The target was Ten1 from Dothideomycetes incertae sedis, a subunit of the telomere-associated CST complex. Its site was a largely hydrophobic surface of strands, bordered by basic side chains, loops and a helix carrying a glutamate.

Target sequence: MSTPIPSKLIFLSDLPTHKARDKVRFLACVETYDPVLGLLHCTHAYPRASTPVIAHIQVNLVLESLTHALLQTGAWLNVIGYVAERPPGRNPYGGVRATRLPGARSVFVQAVVVWEAGEVAVAQYERALEGRKACAI

The starting binder was a nanobody (VHH) of 118 residues: EVQLVESGGGLVQPGGSLRLSCAASDYISSINMIGWYRQAPGKGREFVAAIFSDGEIVYADSVKGRFTISRDNSKNTVYLQMNSLRAEDTAVYYCAAALRYSTWGRYWGQGTQVTVSS

Co-folded model of the target and the binder:
């Protein structure tokens, strides 16, 4: 029995359409973790035709809830946070190779809540949110 | 600075209920997020539930359907109603708050013990 997707979920690929201070909720796949900067560099290349986006997630407020498993490449996270301004001088890819994500846009997010995404939730999330976007006017 | 004080923890049998309270020193309607985390021995603090200033409520999957978060602005208090408790819900429960803009910070209460005996 599936739970309906909350109405405030977006795809990670939609992040560039949001402004600083907007509250956002999205699923994200960890590409790499930078412990010096406290950044998780995350992607979700979906929908397939979308421009690639890297979400640089500041985790300083949520360190207590991040397990070693959630920091590994390929881990899926639920993220709620606020779109942040890009800090000067930071590498927008943060260790994610440019050839993996050519033309990718970067969005910085201050995380306020993160938690593990369930194994089944990613596929359900993609289907539910695609249906919602296809019907939106 | 926000000060948070939890209460309502205790010993309960499996299937039982408890209601936790978190009293805040500042108006909770002006705090961006206030919520509940829990920590079992030897583990990190696990997200349980949160309520945001815009009214959005979020639950971790492990507690959805069993736990209910709410707030009462007149009492400046956030509650966690915990029903159908299980042994794996045993933990110290912490109230947490987050602020944004120029003062991004995380504030924690001292915790309240919840023990579900088998």
């Amino acid at each position: 029995m599936s739970t309906p997707i909350p109405s405030k979920l977006i795809f990670l690929s939609d992040l560039p359409t949001h402004k600083a201070r907007d509250k956002v909720r999205f699923l994200a796949c960890v590409e790499t973790y930078d412990p010096v900067l406290g950044l998780l560099h995350c992607t979700h290349a979906y929908p397939r035709a979308s421009t690639p986006v890297i979400a640089h997630i500041q985790v300083n407020l949520v360190l207590e809830s991040l397990t070693h498993a959630l920091l590994q490449t390929g881990a899926w996270l639920n993220v709620i946070g606020y779109v942040a301004e890009r800090p000067p001088g930071r590498n927008p890819y943060g260790g994610v190779r440019a050839t993996r994500l050519p033309g990718a846009r970067s969005v910085f997010v201050q995380a306020v809540v993160v938690w593990e995404a369930g194994e089944v939730a990613v596929a359900q999330y993609e289907r539910a949110l695609e249906g919602r976007k296809a019907c939106a006017i | 600075e926000v000060q948070l004080v939890e209460s309502g923890g205790g010993l309960v049998q499996p299937g039982g209920s408890l209601r936790l309270s978190c009293a805040a020193s500042d108006y909770i309607s002006s705090i961006n997020m206030i919520g509940w985390y829990r920590q079992a021995p030897g583990k990190g603090r696990e997200f349980v539930a949160a309520i945001f200033s815009d009214g959005e409520i979020v639950y971790a999957d492990s507690v959805k359907g069993r736990f209910t978060i709410s707030r009462d602005n007149s009492k400046n208090t956030v509650y966690l109603q915990m029903n159908s408790l299980r042994a794996e819900d045993t933990a110290v429960y912490y109230c947490a708050a987050a602020l944004r803009y120029s003062t991004w910070g995380r504030y924690w209460g001292q915790g309240t013990q919840v023990t579900v005996s088998s």

All structures and binding outcomes described here were computed, and none was measured. Numbering is sequential along each chain, not by an antibody scheme, and residues belong to the binder unless assigned to the target.

In the starting model, M33 in CDR1, framework F47, and F52 and V58 in CDR2 covered target I80, V112, V113 and W115. D54 and E56 paired with target K23, while N32 hydrogen-bonded to target Y82. CDR3 added R100, W104 and R106, and framework R45 and W108 met target E64. Each variant was made from the best design so far, called the template.

The first variant combined F to L at position 52 and D to E at position 54, both in CDR2. Predicted affinity was greatly reduced. F52 had rested against target K23, I80 and V113, and D54 had formed salt bridges with target K8 and K23. The variant could not be placed reliably, so a poorer fit of the smaller leucine or the longer glutamate remained an inference.

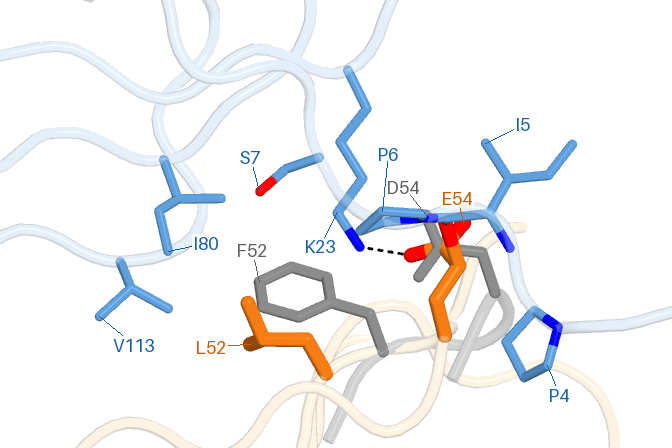
F to L at position 52 and D to E at position 54 near target K23, I80 and V113, with old side chains gray, new ones orange and target residues blue. Dashes in these pictures mark polar contacts in a single prediction; the description keeps to bonds found in a majority of the models.

With D to W at position 54 and R to Y at position 100, modelled binding was far inferior to the template's. No dependable binding geometry emerged. Tryptophan could not reproduce the charge pairing of D54 with the target's lysines, a plausible cost, although the arginine lying against target Y82 was replaced too.

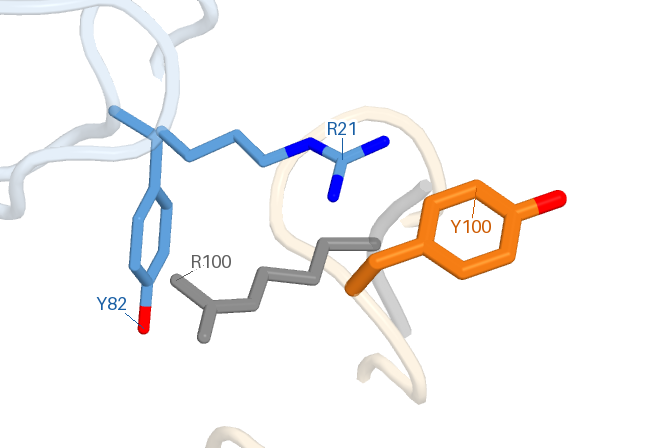
R to Y at position 100, overlaid on the earlier pose, with target R21 and Y82.

After R to F at position 100 and W to N at position 104, both in CDR3, affinity was expected to stay about level. F100 preserved the contact with target Y82. N104 gave up the tryptophan's contacts with target L61, Y82, Q110 and V112, and N32 lost its hydrogen bond. The contacts did not explain this tolerance, and the template was kept.

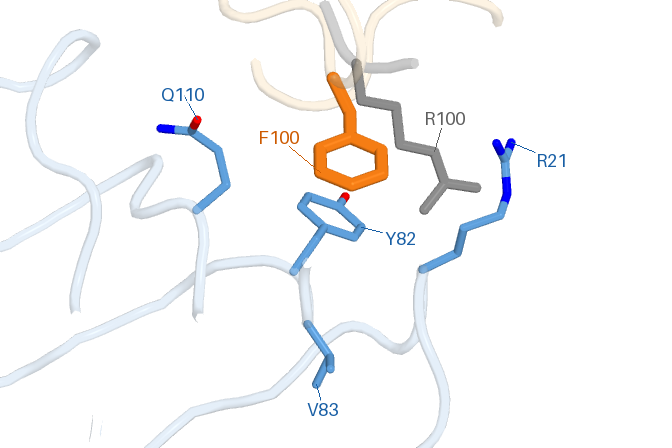
R to F at position 100, with target R21, Y82 and Q110.

Predicted affinity for the variant with N to W at position 32 and F to L at position 52 fell steeply. The mutations replaced a small hydrogen-bonding partner of target Y82 with a bulky ring and removed the aromatic cover of target I80 and V113. Either could have spoiled the fit, but the pose was too uncertain to tell.

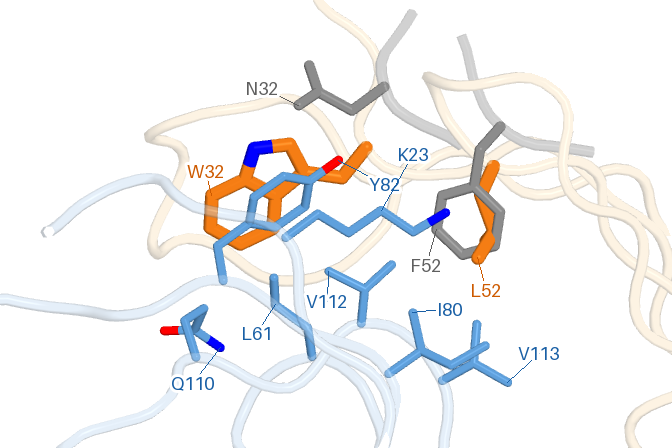
N to W at position 32 and F to L at position 52, with target I80, Y82 and V113.

Given Y to F at position 59 in CDR2 and Y to F at position 101 in CDR3, the variant was predicted roughly to match the template. Each mutation removed a hydroxyl. Residue 59 only grazed target W115 in either form, whereas F101 gained packing against target R21 and Y82, without evident benefit. Neither was retained.

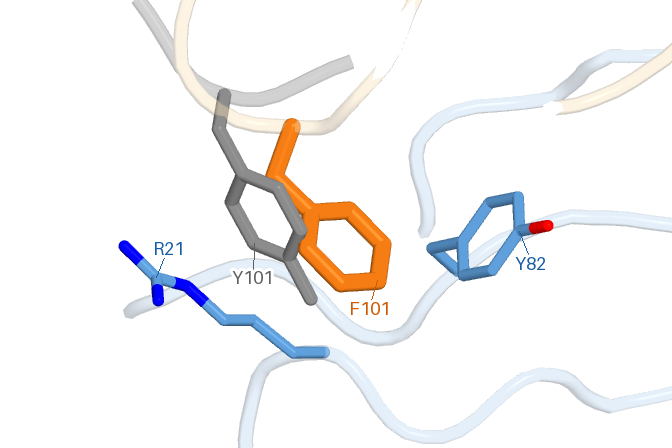
Y to F at position 101, with target R21 and Y82.

Following S to D at position 53 in CDR2 and R to Y at position 100, computed affinity improved. D53 lightly touched target Y82, where serine had made no stable contact. Residue 100 moved from target Y82 to target R21, and N32 lost its hydrogen bond. Adding an acid and removing a positive charge may have suited this basic part of the site, though neither mutation was tested alone. Both entered the template.

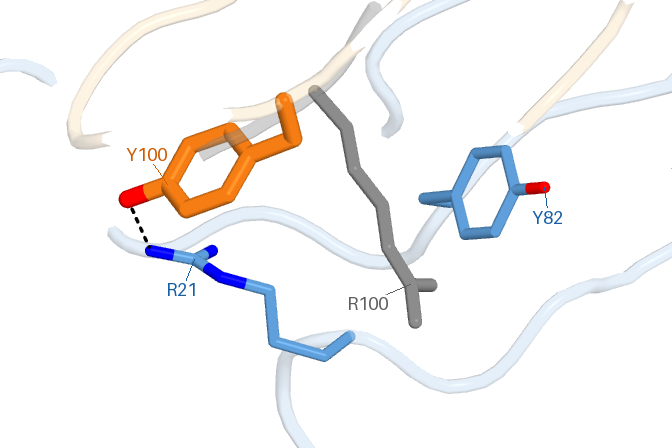
R to Y at position 100, with target R21 and Y82.

Set against this new template, a variant with D to K at position 54 and E to D at position 56 was far inferior in predicted binding. K54 lost the salt bridge to target K23. The shorter D56 still paired with target K23 but no longer with target R25, and the binder shifted, ending the packing of R106 on target L61. A lysine facing this basic patch was probably repelled.

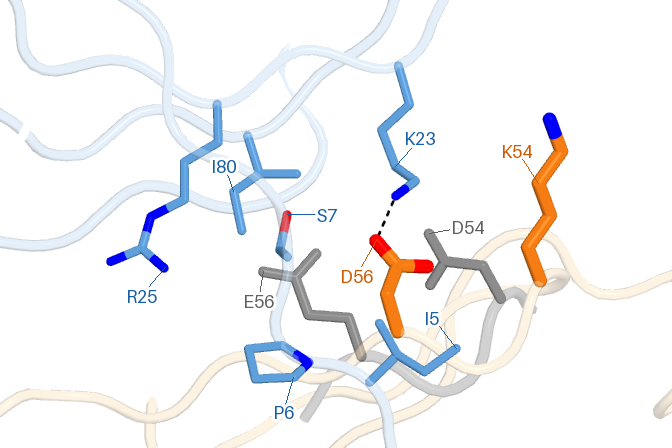
D to K at position 54 and E to D at position 56, with target I5, K23 and R25.

With Y to F at position 100 and R to G at position 106, affinity was expected to decrease sharply. R106 had hydrogen-bonded to the backbone of target L61 and V112; glycine, lacking a side chain, only brushed target N60 and L61. In an altered pose, F100 left target R21 for target Y82, A84 and Q110, while M33, V58 and W104 each lost some packing. This suggested that the arginine helped to orient the binder.

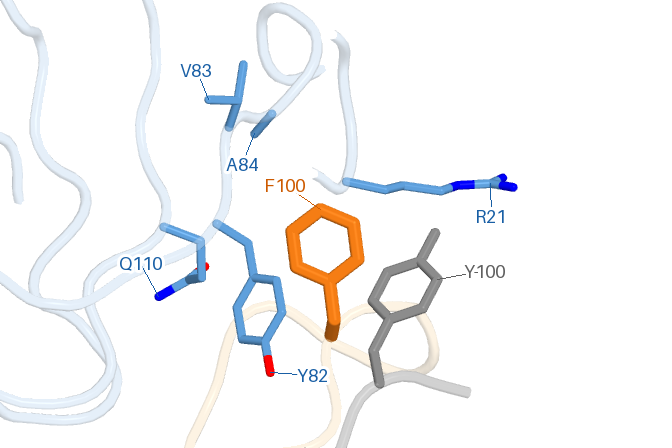
Y to F at position 100, with target R21, Y82, A84 and Q110.

Predicted affinity dropped far below the template's with V to F at position 58 and W to T at position 104. The larger F58 kept target I80 but exchanged target W115 for target R25, and the small T104 barely reached target L61. The binder moved, and E56 lost its salt bridge to target R25. Crowding in CDR2 may have compounded the loss of hydrophobic surface in CDR3.

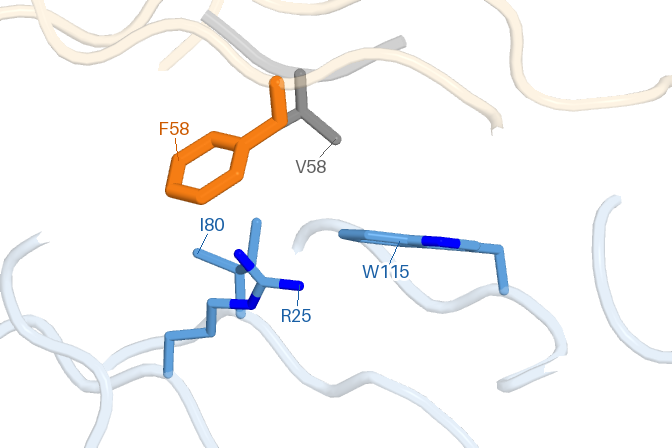
V to F at position 58, with target R25, I80 and W115.

Against a variant with E to Q at position 56 and W to V at position 104, the template was predicted to be much the better binder. Neutral Q56 lost the salt bridges to target K23 and R25, and V104 merely skimmed target L61. In the shifted pose, D53 paired with target K23 and Y101 met target Y82, apparently too little compensation.

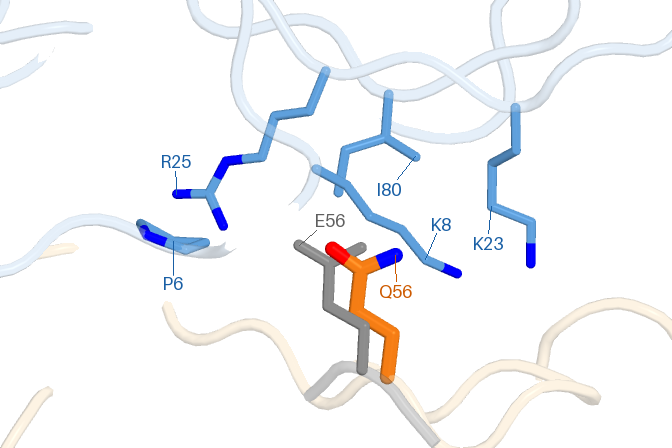
E to Q at position 56, with target K8, K23 and R25.

After Y to E at position 100 and W to N at position 104, modelled affinity was reduced. Neither polar replacement held a lasting contact, so the aromatic packing on target R21 and around target L61 and Y82 disappeared. Since N104 had earlier been tolerated alongside F100, losing both rings together may have been the difficulty.

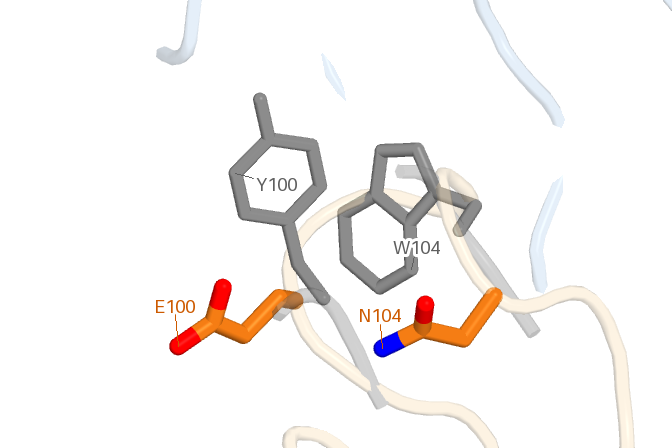
Y to E at position 100 and W to N at position 104, with the old binder overlaid on the new pose and no target residue close enough to draw.

The variant with F to I at position 52 and R to E at position 106 proved far inferior in computed binding. I52 kept target K23 and I80 but lost target V113. Glutamate, which cannot donate hydrogen bonds as arginine does, bonded to the backbone of target L63 and E64 instead of target L61 and V112. The binder shifted, and M33, Y100 and W104 lost packing that the new bonds seemingly did not offset.

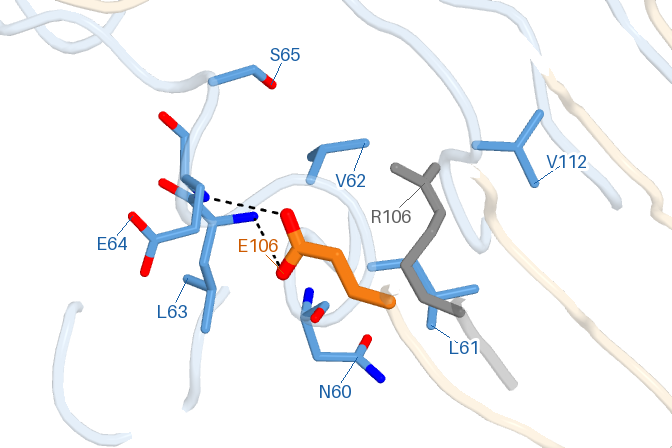
R to E at position 106, with target L61, L63, E64 and V112.

With Y to R at position 100 and G to M at position 105, affinity was expected to change little. R100 sat near the like charge of target R21, and M105, like glycine, scarcely touched target L61. The apparent repulsion had no clear net cost, which cautioned against crediting the earlier gain to Y100 alone. The template was retained.

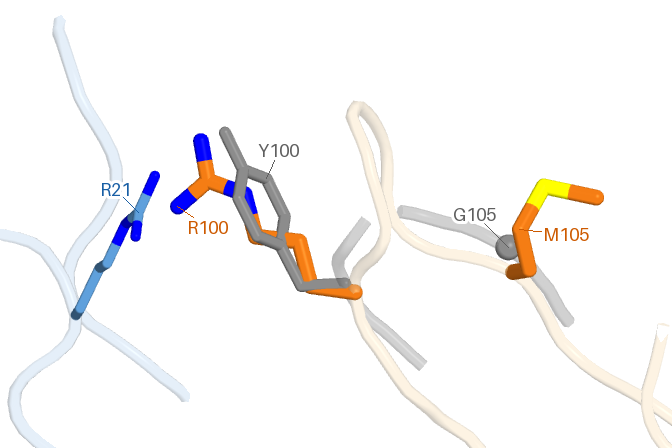
Y to R at position 100 and G to M at position 105, with target R21.

Predicted affinity for the variant with S to G at position 102 and G to R at position 105 stayed about the same. Residue 102 had no persistent contact before or after, and residue 105 remained at the fringe of target L61. These CDR3 positions appeared peripheral, and neither mutation was carried forward.

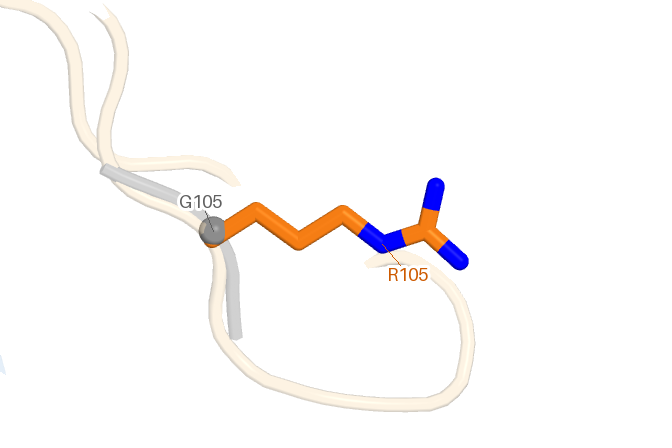
G to R at position 105, with no target residue close enough to draw.

Given I to T at position 57 and V to A at position 58, both in CDR2, the variant was predicted to outperform the template. I57 had made no steady contact, whereas the backbone of T57 hydrogen-bonded to target R25. A58 kept target W115 while releasing target I80. E56 gained packing on target K8, and N32 lost its packing on target Y82. Smaller side chains may have let the backbone approach the target more closely. Both mutations joined the template.

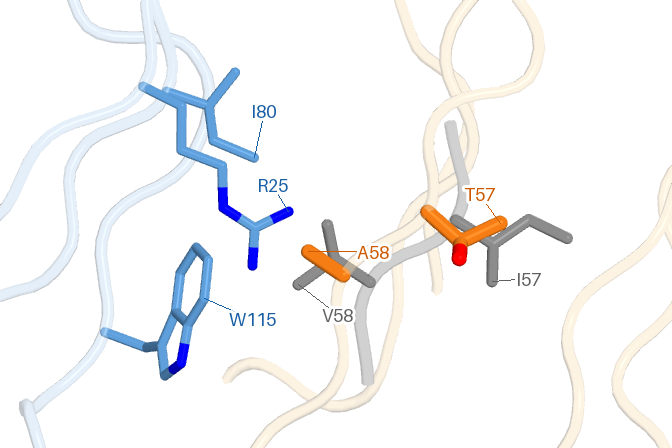
I to T at position 57 and V to A at position 58, with target R25, I80 and W115.

After E to W at position 56 and W to T at position 104, computed affinity was reduced relative to the updated template. W56 spread over target S7, K23, V24, R25 and I80 but could form no salt bridges, and T104 hardly met target L61. As the pose changed, the T57 backbone bond and the pairing of D54 with target K8 were lost. Added bulk apparently did not replace the missing charge pairs and CDR3 ring.

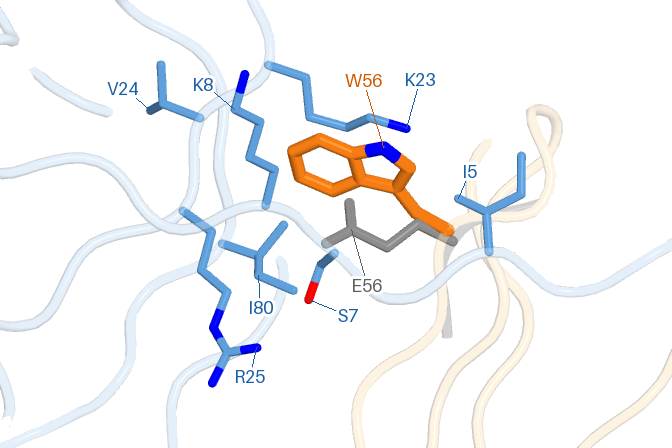
E to W at position 56, with target S7, K23, R25 and I80.

A variant with A to N at position 58 and G to S at position 105 was far inferior to the template in modelled binding. N58 left target W115, hydrogen-bonding to target S7 and contacting target I80. Its neighbours gained bonds to target I5 and S7, but D54 and E56 lost target K8, and F52 lost target V113. Because S105 remained marginal, the polar residue at position 58 was the likelier cause.

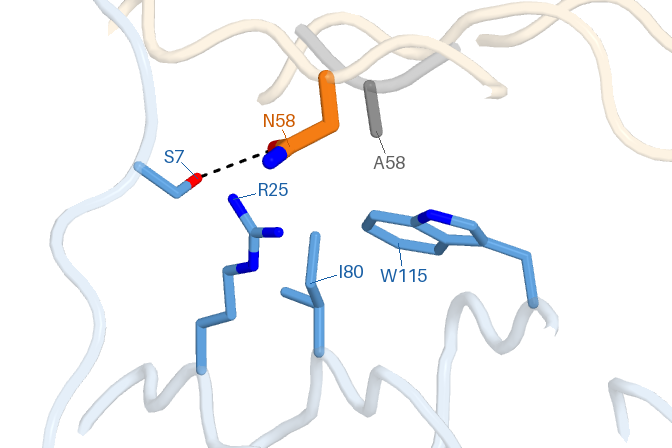
A to N at position 58, with target S7, I80 and W115.

With T to L at position 57 and A to V at position 58, the template was predicted to remain the better binder. V58 regained target I80, but the backbone bond to target R25 and the packing of E56 on target K8 disappeared. This near reversal supported the inference that a small pair of side chains suited this stretch better than extra hydrophobic bulk.

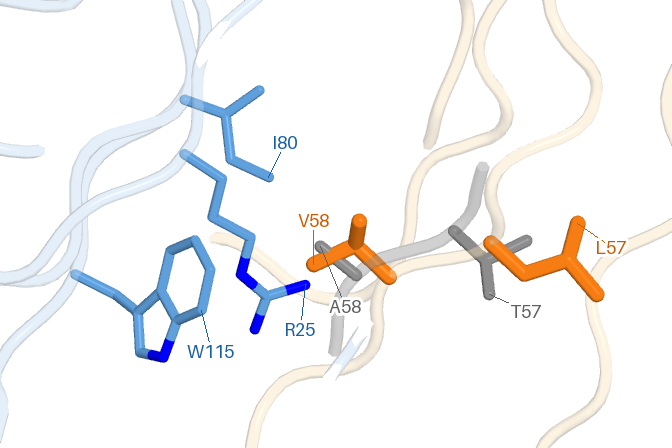
T to L at position 57 and A to V at position 58, with target R25, I80 and W115.

The best design carried S to D at position 53, I to T at position 57, V to A at position 58 and R to Y at position 100. It was predicted to bind far better than the starting nanobody, and its interface was modelled with confidence.

Final sequence: EVQLVESGGGLVQPGGSLRLSCAASDYISSINMIGWYRQAPGKGREFVAAIFDDGETAYADSVKGRFTISRDNSKNTVYLQMNSLRAEDTAVYYCAAALYYSTWGRYWGQGTQVTVSS

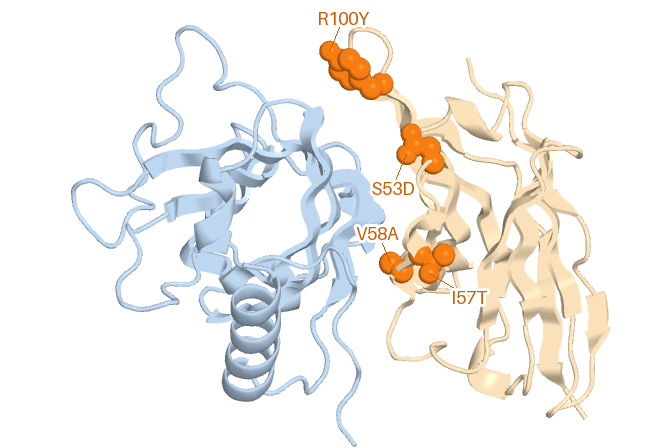
The final complex, with the target pale blue, the binder pale orange and side chains that differ from the start as orange spheres.

Overall, the predictions favored a CDR2 that presented acids, D54 and E56, to target K8, K23 and R25, followed by small residues: T57, with its backbone bonded to target R25, and nonpolar A58 against target W115. Aromatic F52, together with M33 and F47, covered the hydrophobic strands. In CDR3, the favored arrangement had R106 bonding to the backbone of target L61 and V112, and W104 lying across target L61, Y82, Q110 and V112, although one variant lost that ring without penalty. D53 and Y100 were favored as a pair, while positions 59, 101, 102 and 105 tolerated change.

The predictions disfavored variants that disturbed the acids at positions 54 and 56, put an aliphatic residue at 52, enlarged residue 58, replaced R106, or removed the rings at both 100 and 104. Because every variant carried two mutations, these preferences for individual positions remained inferences.